Substitutions in a nanobody designed against a chorismate--pyruvate lyase family protein

The target is a chorismate--pyruvate lyase family protein from Catenovulum sediminis, possibly just one domain of it.

Target sequence: MTFPVGDSANWQPKIDAPEIVLDWLLDPASLTAKLKSMYCNFSVQVLGQCWLTDHNKITNSVFSCSEYLVREVLLICNQQAMVYAHTCIPKTSLTQENLFLTELGTQPLGEALFARPDMRRTNIELAIIPDTSRIYKFASQLSSEGNLQSKQLYGRRSIFELNQSPLSVAEIFLPTSPLYNR

Starting nanobody (VHH): QVQLVESGGGLVQAGGSLRLSCAASGRDFSNDVMAWFRQAPGKEREFVAAVLGGDLTVYADSVKGRFTISRDNAKNTVFLQMNSLKPEDTAVYYCAAVRNFYRVRDRDEYDYWGQGTQVTVSS

This is the structural model for those sequences.
Amino acid sequence: MTFPVGDSANWQPKIDAPEIVLDWLLDPASLTAKLKSMYCNFSVQVLGQCWLTDHNKITNSVFSCSEYLVREVLLICNQQAMVYAHTCIPKTSLTQENLFLTELGTQPLGEALFARPDMRRTNIELAIIPDTSRIYKFASQLSSEGNLQSKQLYGRRSIFELNQSPLSVAEIFLPTSPLYNR
Amino acid sequence: QVQLVESGGGLVQAGGSLRLSCAASGRDFSNDVMAWFRQAPGKEREFVAAVLGGDLTVYADSVKGRFTISRDNAKNTVFLQMNSLKPEDTAVYYCAAVRNFYRVRDRDEYDYWGQGTQVTVSS
Repeated sequence: MTFPVGDSANWQPKIDAPEIVLDWLLDPASLTAKLKSMYCNFSVQVLGQCWLTDHNKITNSVFSCSEYLVREVLLICNQQAMVYAHTCIPKTSLTQENLFLTELGTQPLGEALFARPDMRRTNIELAIIPDTSRIYKFASQLSSEGNLQSKQLYGRRSIFELNQSPLSVAEIFLPTSPLYNR
Repeated sequence: QVQLVESGGGLVQAGGSLRLSCAASGRDFSNDVMAWFRQAPGKEREFVAAVLGGDLTVYADSVKGRFTISRDNAKNTVFLQMNSLKPEDTAVYYCAAVRNFYRVRDRDEYDYWGQGTQVTVSS
């Protein structure tokens, strides 16, 4: 498995999805806080955090910067991976006030973001994750049942600003996530 | 086959300056975090400075304003300009590199280390 997995998807303002799915995707609250309220054990597994140059991908065209800090994590609840999160931080957004983003370790990014009074979420886009994508293939490799055939996966991508410095967070809900329950 | 080789250490009087160099070889390091750590006798190795993705830099509070880290990607080399040196800066200085990190200041994150260069600041 090669990292980073990436955040490539057909991100759109709206998608055709069940109401329960849309309620999860469009919830403005901290996903970390929501998961912690629902599950006894919450942890972050860091898959990787690295410096990349990437000029030519659709998802990276949102920012005009050529260099990015990329952080990929799994949100683990009761020993099951619930969310794959991909954070992309342009070099120009790593100001002195934002250098804490290089020191998160296993701290959930959402806790750090929502603790900042200057934080704003300026955009949310949604996606149905293609079964041919790297993200879908990665999710399949995590399945203890070994088979994701026919299951639709969903994600959201938020743009946050910290004192006018933007970053993106893509969150893909893995099959064990509660939004797939009836 | 990856090697990091430090140079530029020595003896200097308090208030003086030194410039350390770290030559990296074995692959391209332009996308790595490159860092300096130091270890004084009887103490644990501590973070000094790091450079990420070209010109983005992070410093320990104890050296901020006095030390400057920089890199030359064409030469695969990282530098530490040390000014206004104090006797407490006396240590072996180590160059380190990592591509994937979670905390840039944490010595346990770094995959590659040099052999070190001694810096001695006399009063």

The target site combines strand residues (Val46, Gly48 to Leu52, Leu69), helical residues (Lys91, Gln96, Leu99, Thr102, Glu103) and loop residues (Thr53, Glu67, Leu94, Leu104, Gly105). Numbering is sequential along each chain, with no antibody scheme. All structures and binding outcomes here come from computation, not experiment.

Initially, the nanobody's CDR2 supplies Asp55, salt-bridged to target Lys91, and Leu56, resting on target Trp51 and Leu94. In CDR3, residues 101 to 105 form backbone hydrogen bonds along the site. Every substitution is in the nanobody, and each design is compared with the parent sequence, meaning the best so far.

1. Combining p.Asp28Thr in CDR1 with p.Leu52Phe in CDR2 is expected to reduce affinity. Asp28 has no consistent target contact, and Leu52 only grazes target Thr102. The variant cannot be placed reliably on the target, and the contacts do not show which substitution is responsible.

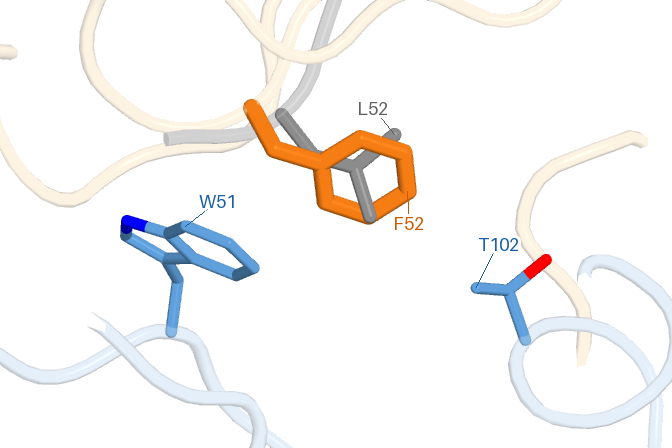
The p.Leu52Phe substitution beside target Trp51 and Thr102, with the old side chain gray, the new one orange and target residues blue. The close-ups each come from a single predicted structure, whose polar contacts are dashed; the description keeps to bonds found in a majority of the models.

2. With p.Asn31Glu in CDR1, predicted affinity decreases. Asn31 lightly touches target Trp51 and Thr53, while the glutamate variant has no dependable binding mode. A longer, charged side chain that cannot donate hydrogen bonds may suit this spot poorly.

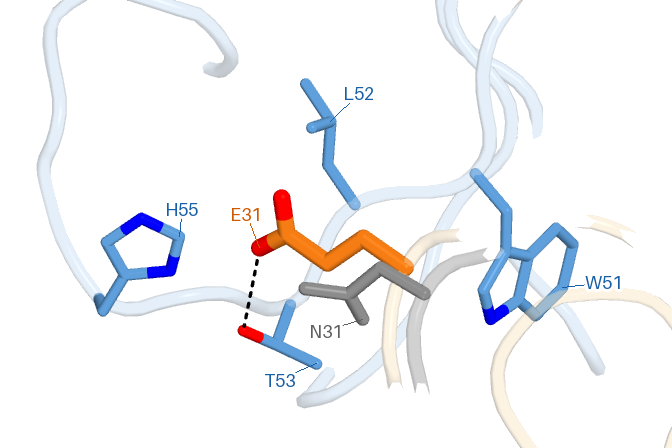
Position 31 with p.Asn31Glu, near target Trp51, Leu52, Thr53 and His55.

3. The CDR2 pair p.Gly53Leu and p.Thr57Ile is expected to reduce affinity. Gly53 skims target Trp51, Glu67 and Lys91, and Thr57 skims target Leu99. No convincing complex forms with the larger hydrophobic residues, perhaps through crowding, though either could be the cause.

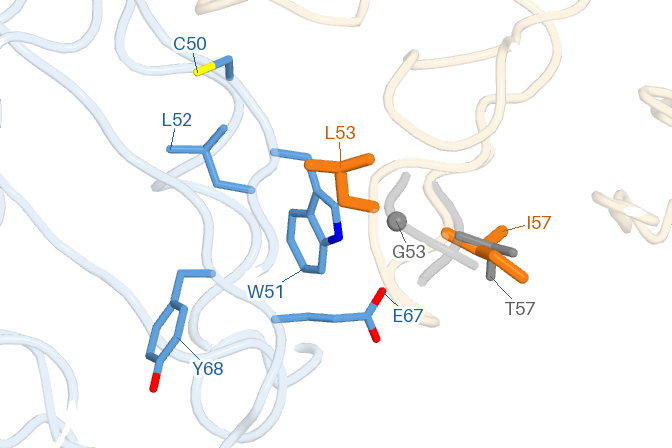
Both p.Gly53Leu and p.Thr57Ile, overlaid on the parent's pose near target Trp51 and Glu67.

4. For p.Gly53Tyr alone, predicted affinity decreases. The glycine's light contacts give way to an uncertain placement of the nanobody. As in design 3, position 53 may lack room for a side chain, or the loop may need glycine's backbone freedom.

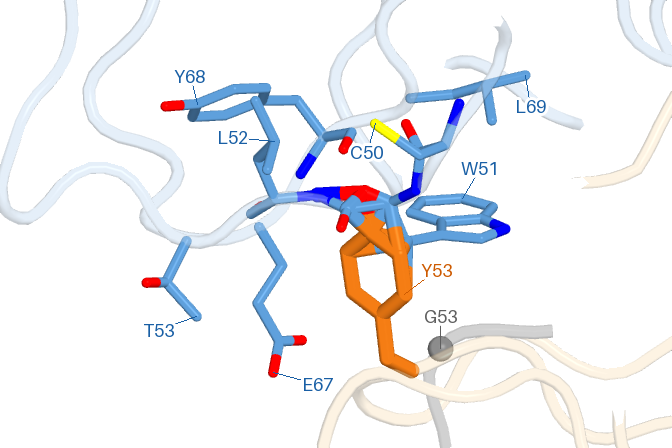
The p.Gly53Tyr substitution with target Cys50 to Thr53 and Glu67 to Leu69.

5. Together, p.Leu52Phe, p.Asn100His and p.Tyr102Lys are expected to enhance affinity greatly. Phe52 lies against target Trp51 and Thr102, plausibly filling space that leucine leaves open. In CDR3, His100 packs against target Phe3 and Cys50, where asparagine only brushes Gln49 and Cys50. Lys102 keeps tyrosine's contact with target Val46 and its backbone bond to Gly105, and also leans on Gly105.

Elsewhere, nanobody Asn31 gains a hydrogen bond to the target Thr53 backbone, Val104 settles against target Thr102, and Asp55 approaches the like-charged target Glu67. No single substitution can be credited, and p.Leu52Phe evidently fares differently here than in design 1. All three enter the parent sequence.

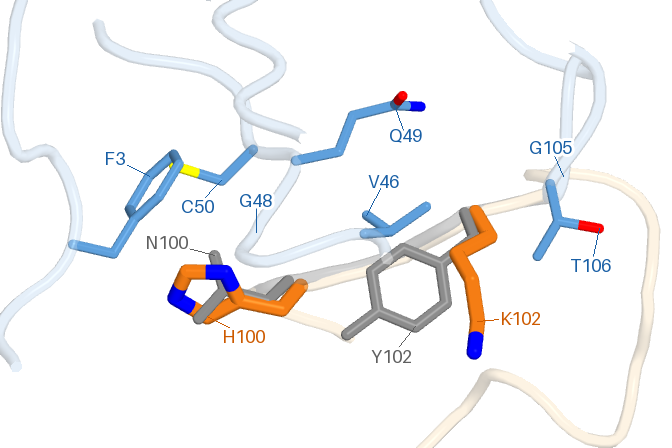
The p.Tyr102Lys and p.Asn100His substitutions among target Phe3, Val46, Cys50 and Gly105.

6. After p.Val104Lys in CDR3, predicted affinity decreases sharply. Val104 packs against target Thr102, and its backbone bonds to Thr102 and Glu103. Although Glu103 offers an opposite charge, the lysine variant finds no reliable position. Compact, branched valine may hold this backbone in shape better.

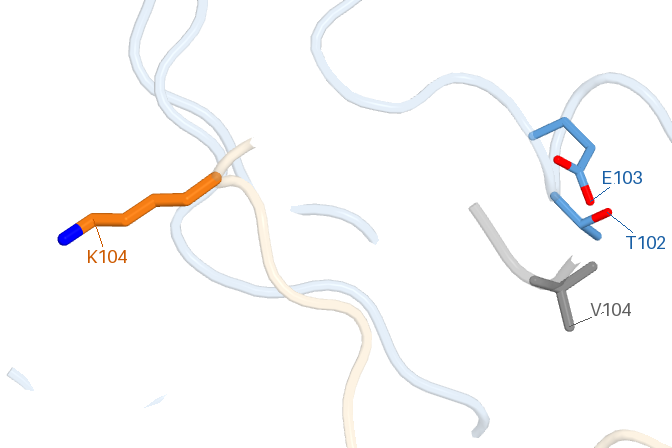
The p.Val104Lys variant superimposed on the parent's pose at target Thr102 and Glu103.

7. The substitution p.Phe52Ser is expected to reduce affinity greatly. It removes the ring lying against target Trp51 and Thr102, and the modelled complex becomes uncertain. This isolated change suggests that a small polar residue cannot replace the hydrophobic bulk.

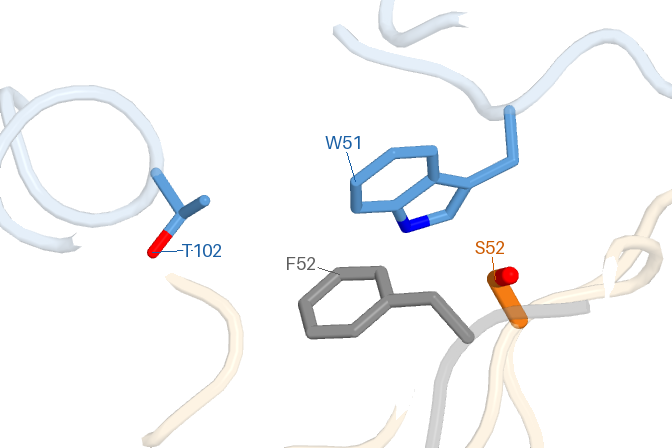
Position 52 with p.Phe52Ser, facing target Trp51 and Thr102.

8. When p.Phe52Ser, p.Leu56Arg and p.Val104Leu are combined, predicted affinity decreases steeply, with no trustworthy binding mode. Leu56 normally nestles against target Trp51, Lys91 and Leu94, where arginine could meet a like charge. However, Ser52 alone causes a large predicted loss, so this says little about Arg56 or Leu104.

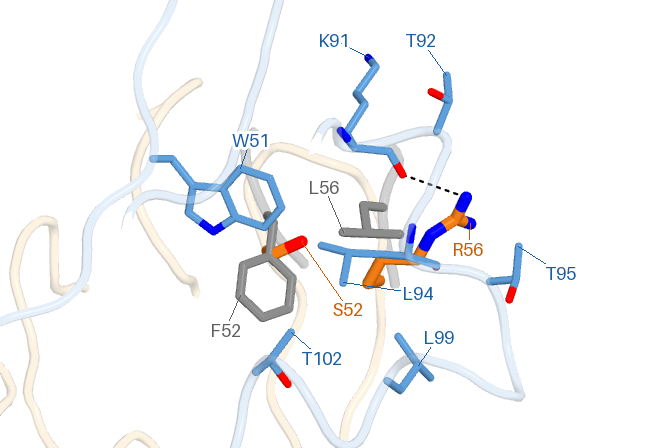
The p.Leu56Arg and p.Phe52Ser substitutions near target Trp51, Lys91, Leu94 and Thr102.

9. The trio p.Gly53Ala, p.Val104Thr and p.Arg105Ser is expected to reduce affinity substantially. It adds a methyl near target Trp51 and Glu67, makes the contact with Thr102 more polar, and removes arginine's packing and salt bridge with Glu103. The variant has no settled placement, and the three effects cannot be separated.

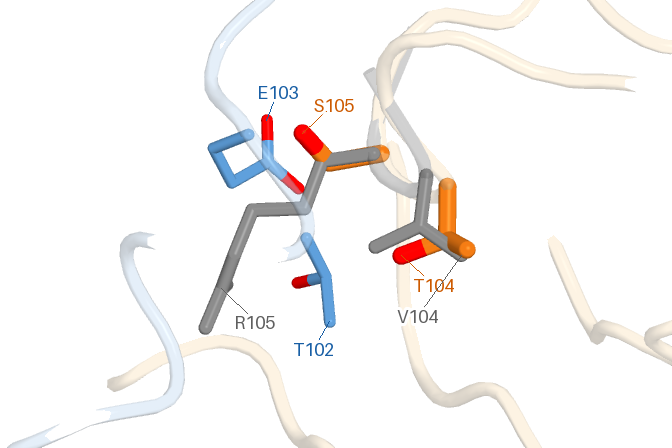
Both p.Val104Thr and p.Arg105Ser, mapped onto the parent's pose at target Thr102 and Glu103.

10. With p.Val58Thr in CDR2, predicted affinity increases. Val58 packs against target Leu99, whereas the similarly shaped but more polar threonine hardly reaches it. The contacts do not explain the gain. Thr58 joins the parent sequence.

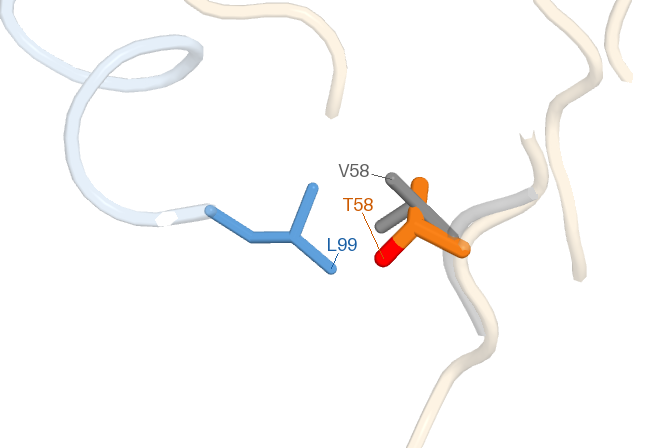
The p.Val58Thr substitution next to target Leu99.

11. Pairing p.Phe101Thr with p.Arg105Phe in CDR3 is expected to reduce affinity greatly. Phe101 contacts target Gln49, Leu69 and Thr102 and bonds to Gln49 backbone to backbone, while Arg105 lies along target Glu103. The variant cannot be positioned with confidence. Threonine probably covers too little surface, and phenylalanine offers glutamate no complementary charge, but neither is tested alone.

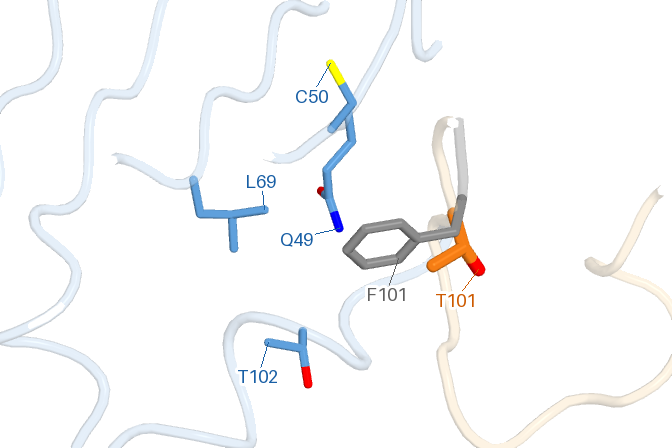
The p.Phe101Thr substitution laid over the parent's pose, with target Gln49, Cys50, Leu69 and Thr102.

12. For p.Gly53Tyr, p.Lys102Asn and p.Arg105Tyr together, predicted affinity decreases markedly, and no credible complex emerges. Asparagine shortens the side chain lying against target Val46 and Gly105, and Tyr105 removes a positive charge beside target Glu103. Tyr53 is already unfavorable in design 4, so the other two remain hard to judge.

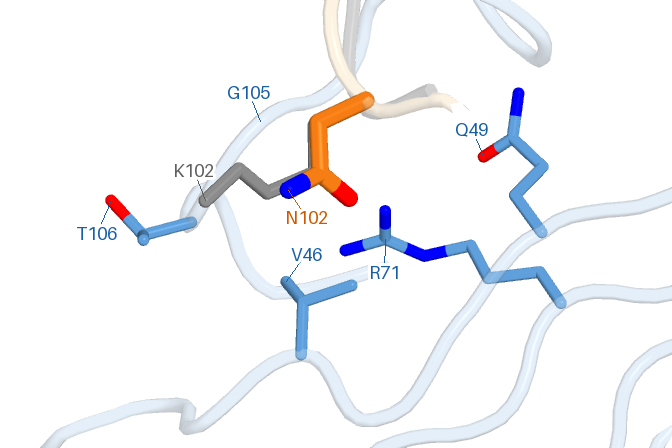
The p.Lys102Asn substitution near target Val46, Gln49, Arg71 and Gly105.

13. The combination of p.Gly54Arg in CDR2 and p.Arg105Lys is expected to enhance affinity. Gly54 scarcely meets target Glu67, but Arg54 hydrogen-bonds to it through its own backbone, despite bringing positive charge near target Lys91. Lys105 preserves arginine's charge, packing and backbone bond at target Glu103. The new bond may help, although neither substitution is isolated. Both pass into the parent sequence.

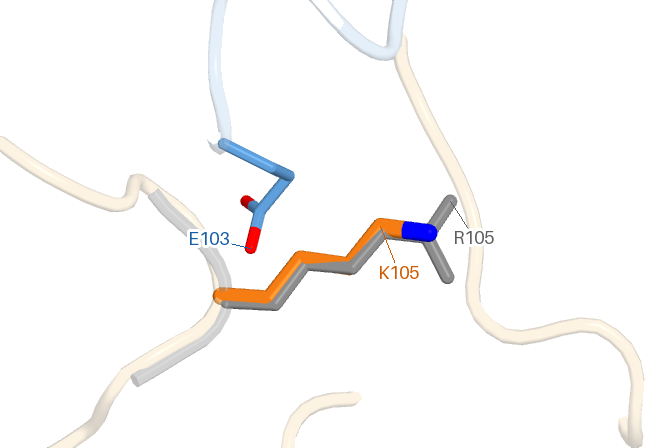
Position 105 with p.Arg105Lys, alongside target Glu103.

14. With the reversion p.His100Asn, predicted affinity is essentially unchanged. Histidine's packing on target Cys50 is exchanged for contact with Gly48 and a hydrogen bond to the Gln49 backbone, while nanobody Arg99 loses its bond to the target Trp51 backbone. These trades may cancel, suggesting that histidine is not essential. The parent sequence keeps His100.

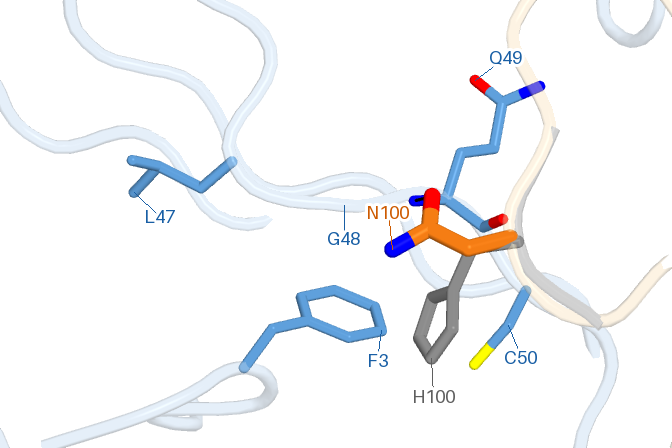
The p.His100Asn substitution with target Phe3 and Leu47 to Cys50.

15. Introducing p.Thr57Trp, p.Lys102Asn and p.Lys105Tyr is expected to reduce affinity severely. Tryptophan adds bulk where Thr57 only brushes target Gln96 and Leu99, and the binding mode becomes unreliable. Asn102 and Tyr105 recur from design 12, now without Tyr53, which casts suspicion on them, but Trp57 could also be responsible.

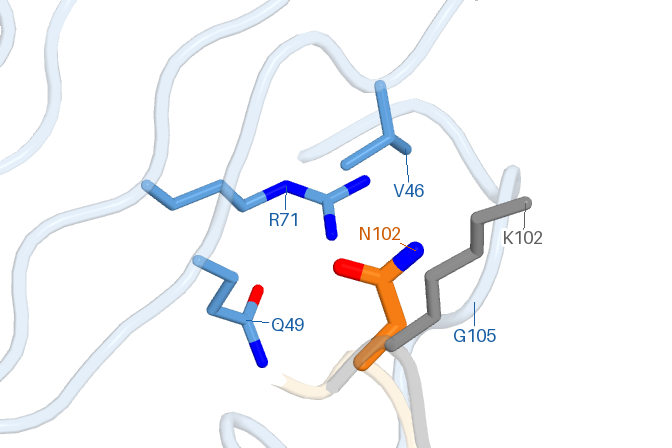
The p.Lys102Asn substitution projected onto the parent's pose near target Val46, Gln49, Arg71 and Gly105.

16. With p.Phe52Leu, p.His100Thr and p.Lys102Phe, predicted affinity decreases greatly. Leu52 keeps contact with target Trp51 but loses Thr102, and Thr100 rests on target Gly48 instead of Cys50. Phe102 retains lysine's contacts and adds a backbone bond to target Gln49. Elsewhere, nanobody Asn31 loses its bond to the target Thr53 backbone, and Leu56 and Arg99 lose packing on target Lys91 and Cys50, respectively. The thinner interface fits a role for Phe52, without proving it.

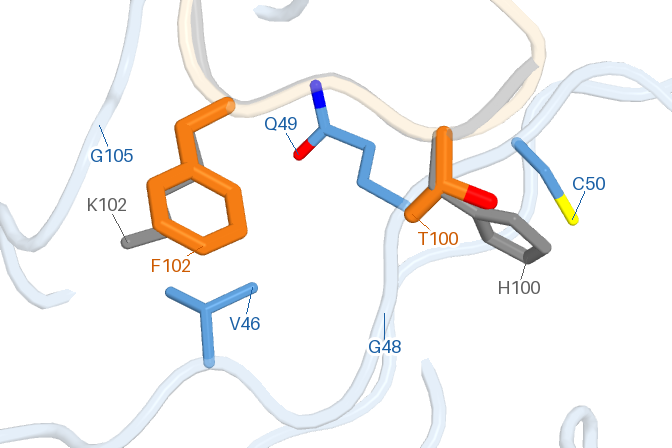
The p.Lys102Phe and p.His100Thr substitutions among target Val46, Gly48 to Cys50 and Gly105.

The best overall is design 13, which carries p.Leu52Phe, p.Gly54Arg, p.Val58Thr, p.Asn100His, p.Tyr102Lys and p.Arg105Lys. Its modelled interface is confident, and its predicted affinity is far above the starting nanobody's.

Final sequence: QVQLVESGGGLVQAGGSLRLSCAASGRDFSNDVMAWFRQAPGKEREFVAAVFGRDLTTYADSVKGRFTISRDNAKNTVFLQMNSLKPEDTAVYYCAAVRHFKRVKDRDEYDYWGQGTQVTVSS

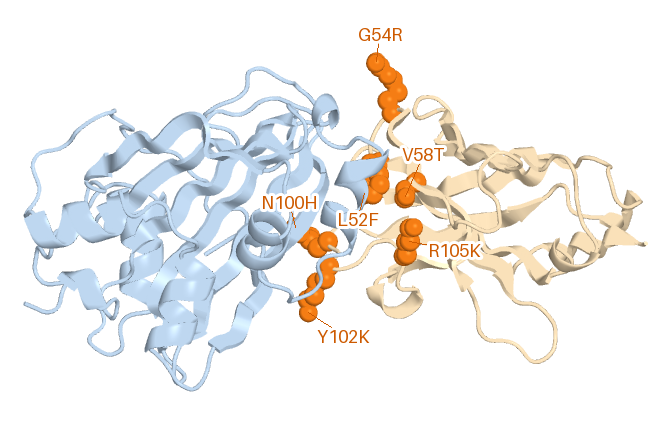
The whole final complex, with the target pale blue, the nanobody pale orange and side chains changed from the start as orange spheres.

For this target, the predictions favor hydrophobic packing combined with backbone hydrogen bonds. In CDR2, that means an aromatic residue at 52 against target Trp51 and Thr102, with Gly53 retained, Leu56 against target Trp51 and Leu94, and Asp55 paired with target Lys91. Arg54 and Thr58 belong to the favored design, for less certain reasons. In CDR1, Asn31 supplies hydrogen bonds to target Thr53.

In CDR3, the predictions favor keeping the backbone bonds to target Gln49, Thr102, Glu103 and Gly105. The preferred side chains are Phe101 against target Leu69, Lys102 along Val46, compact Val104 against Thr102, and a long basic residue at 105 beside Glu103, with support from Arg99 and Arg103. Position 100 accepts histidine or asparagine. The clearest things to avoid, each tested alone, are glutamate at 31, serine at 52, tyrosine at 53 and lysine at 104. Bulk at 57, a small residue at 101 and loss of the charge at 105 also look unfavorable, but only on evidence from combined substitutions.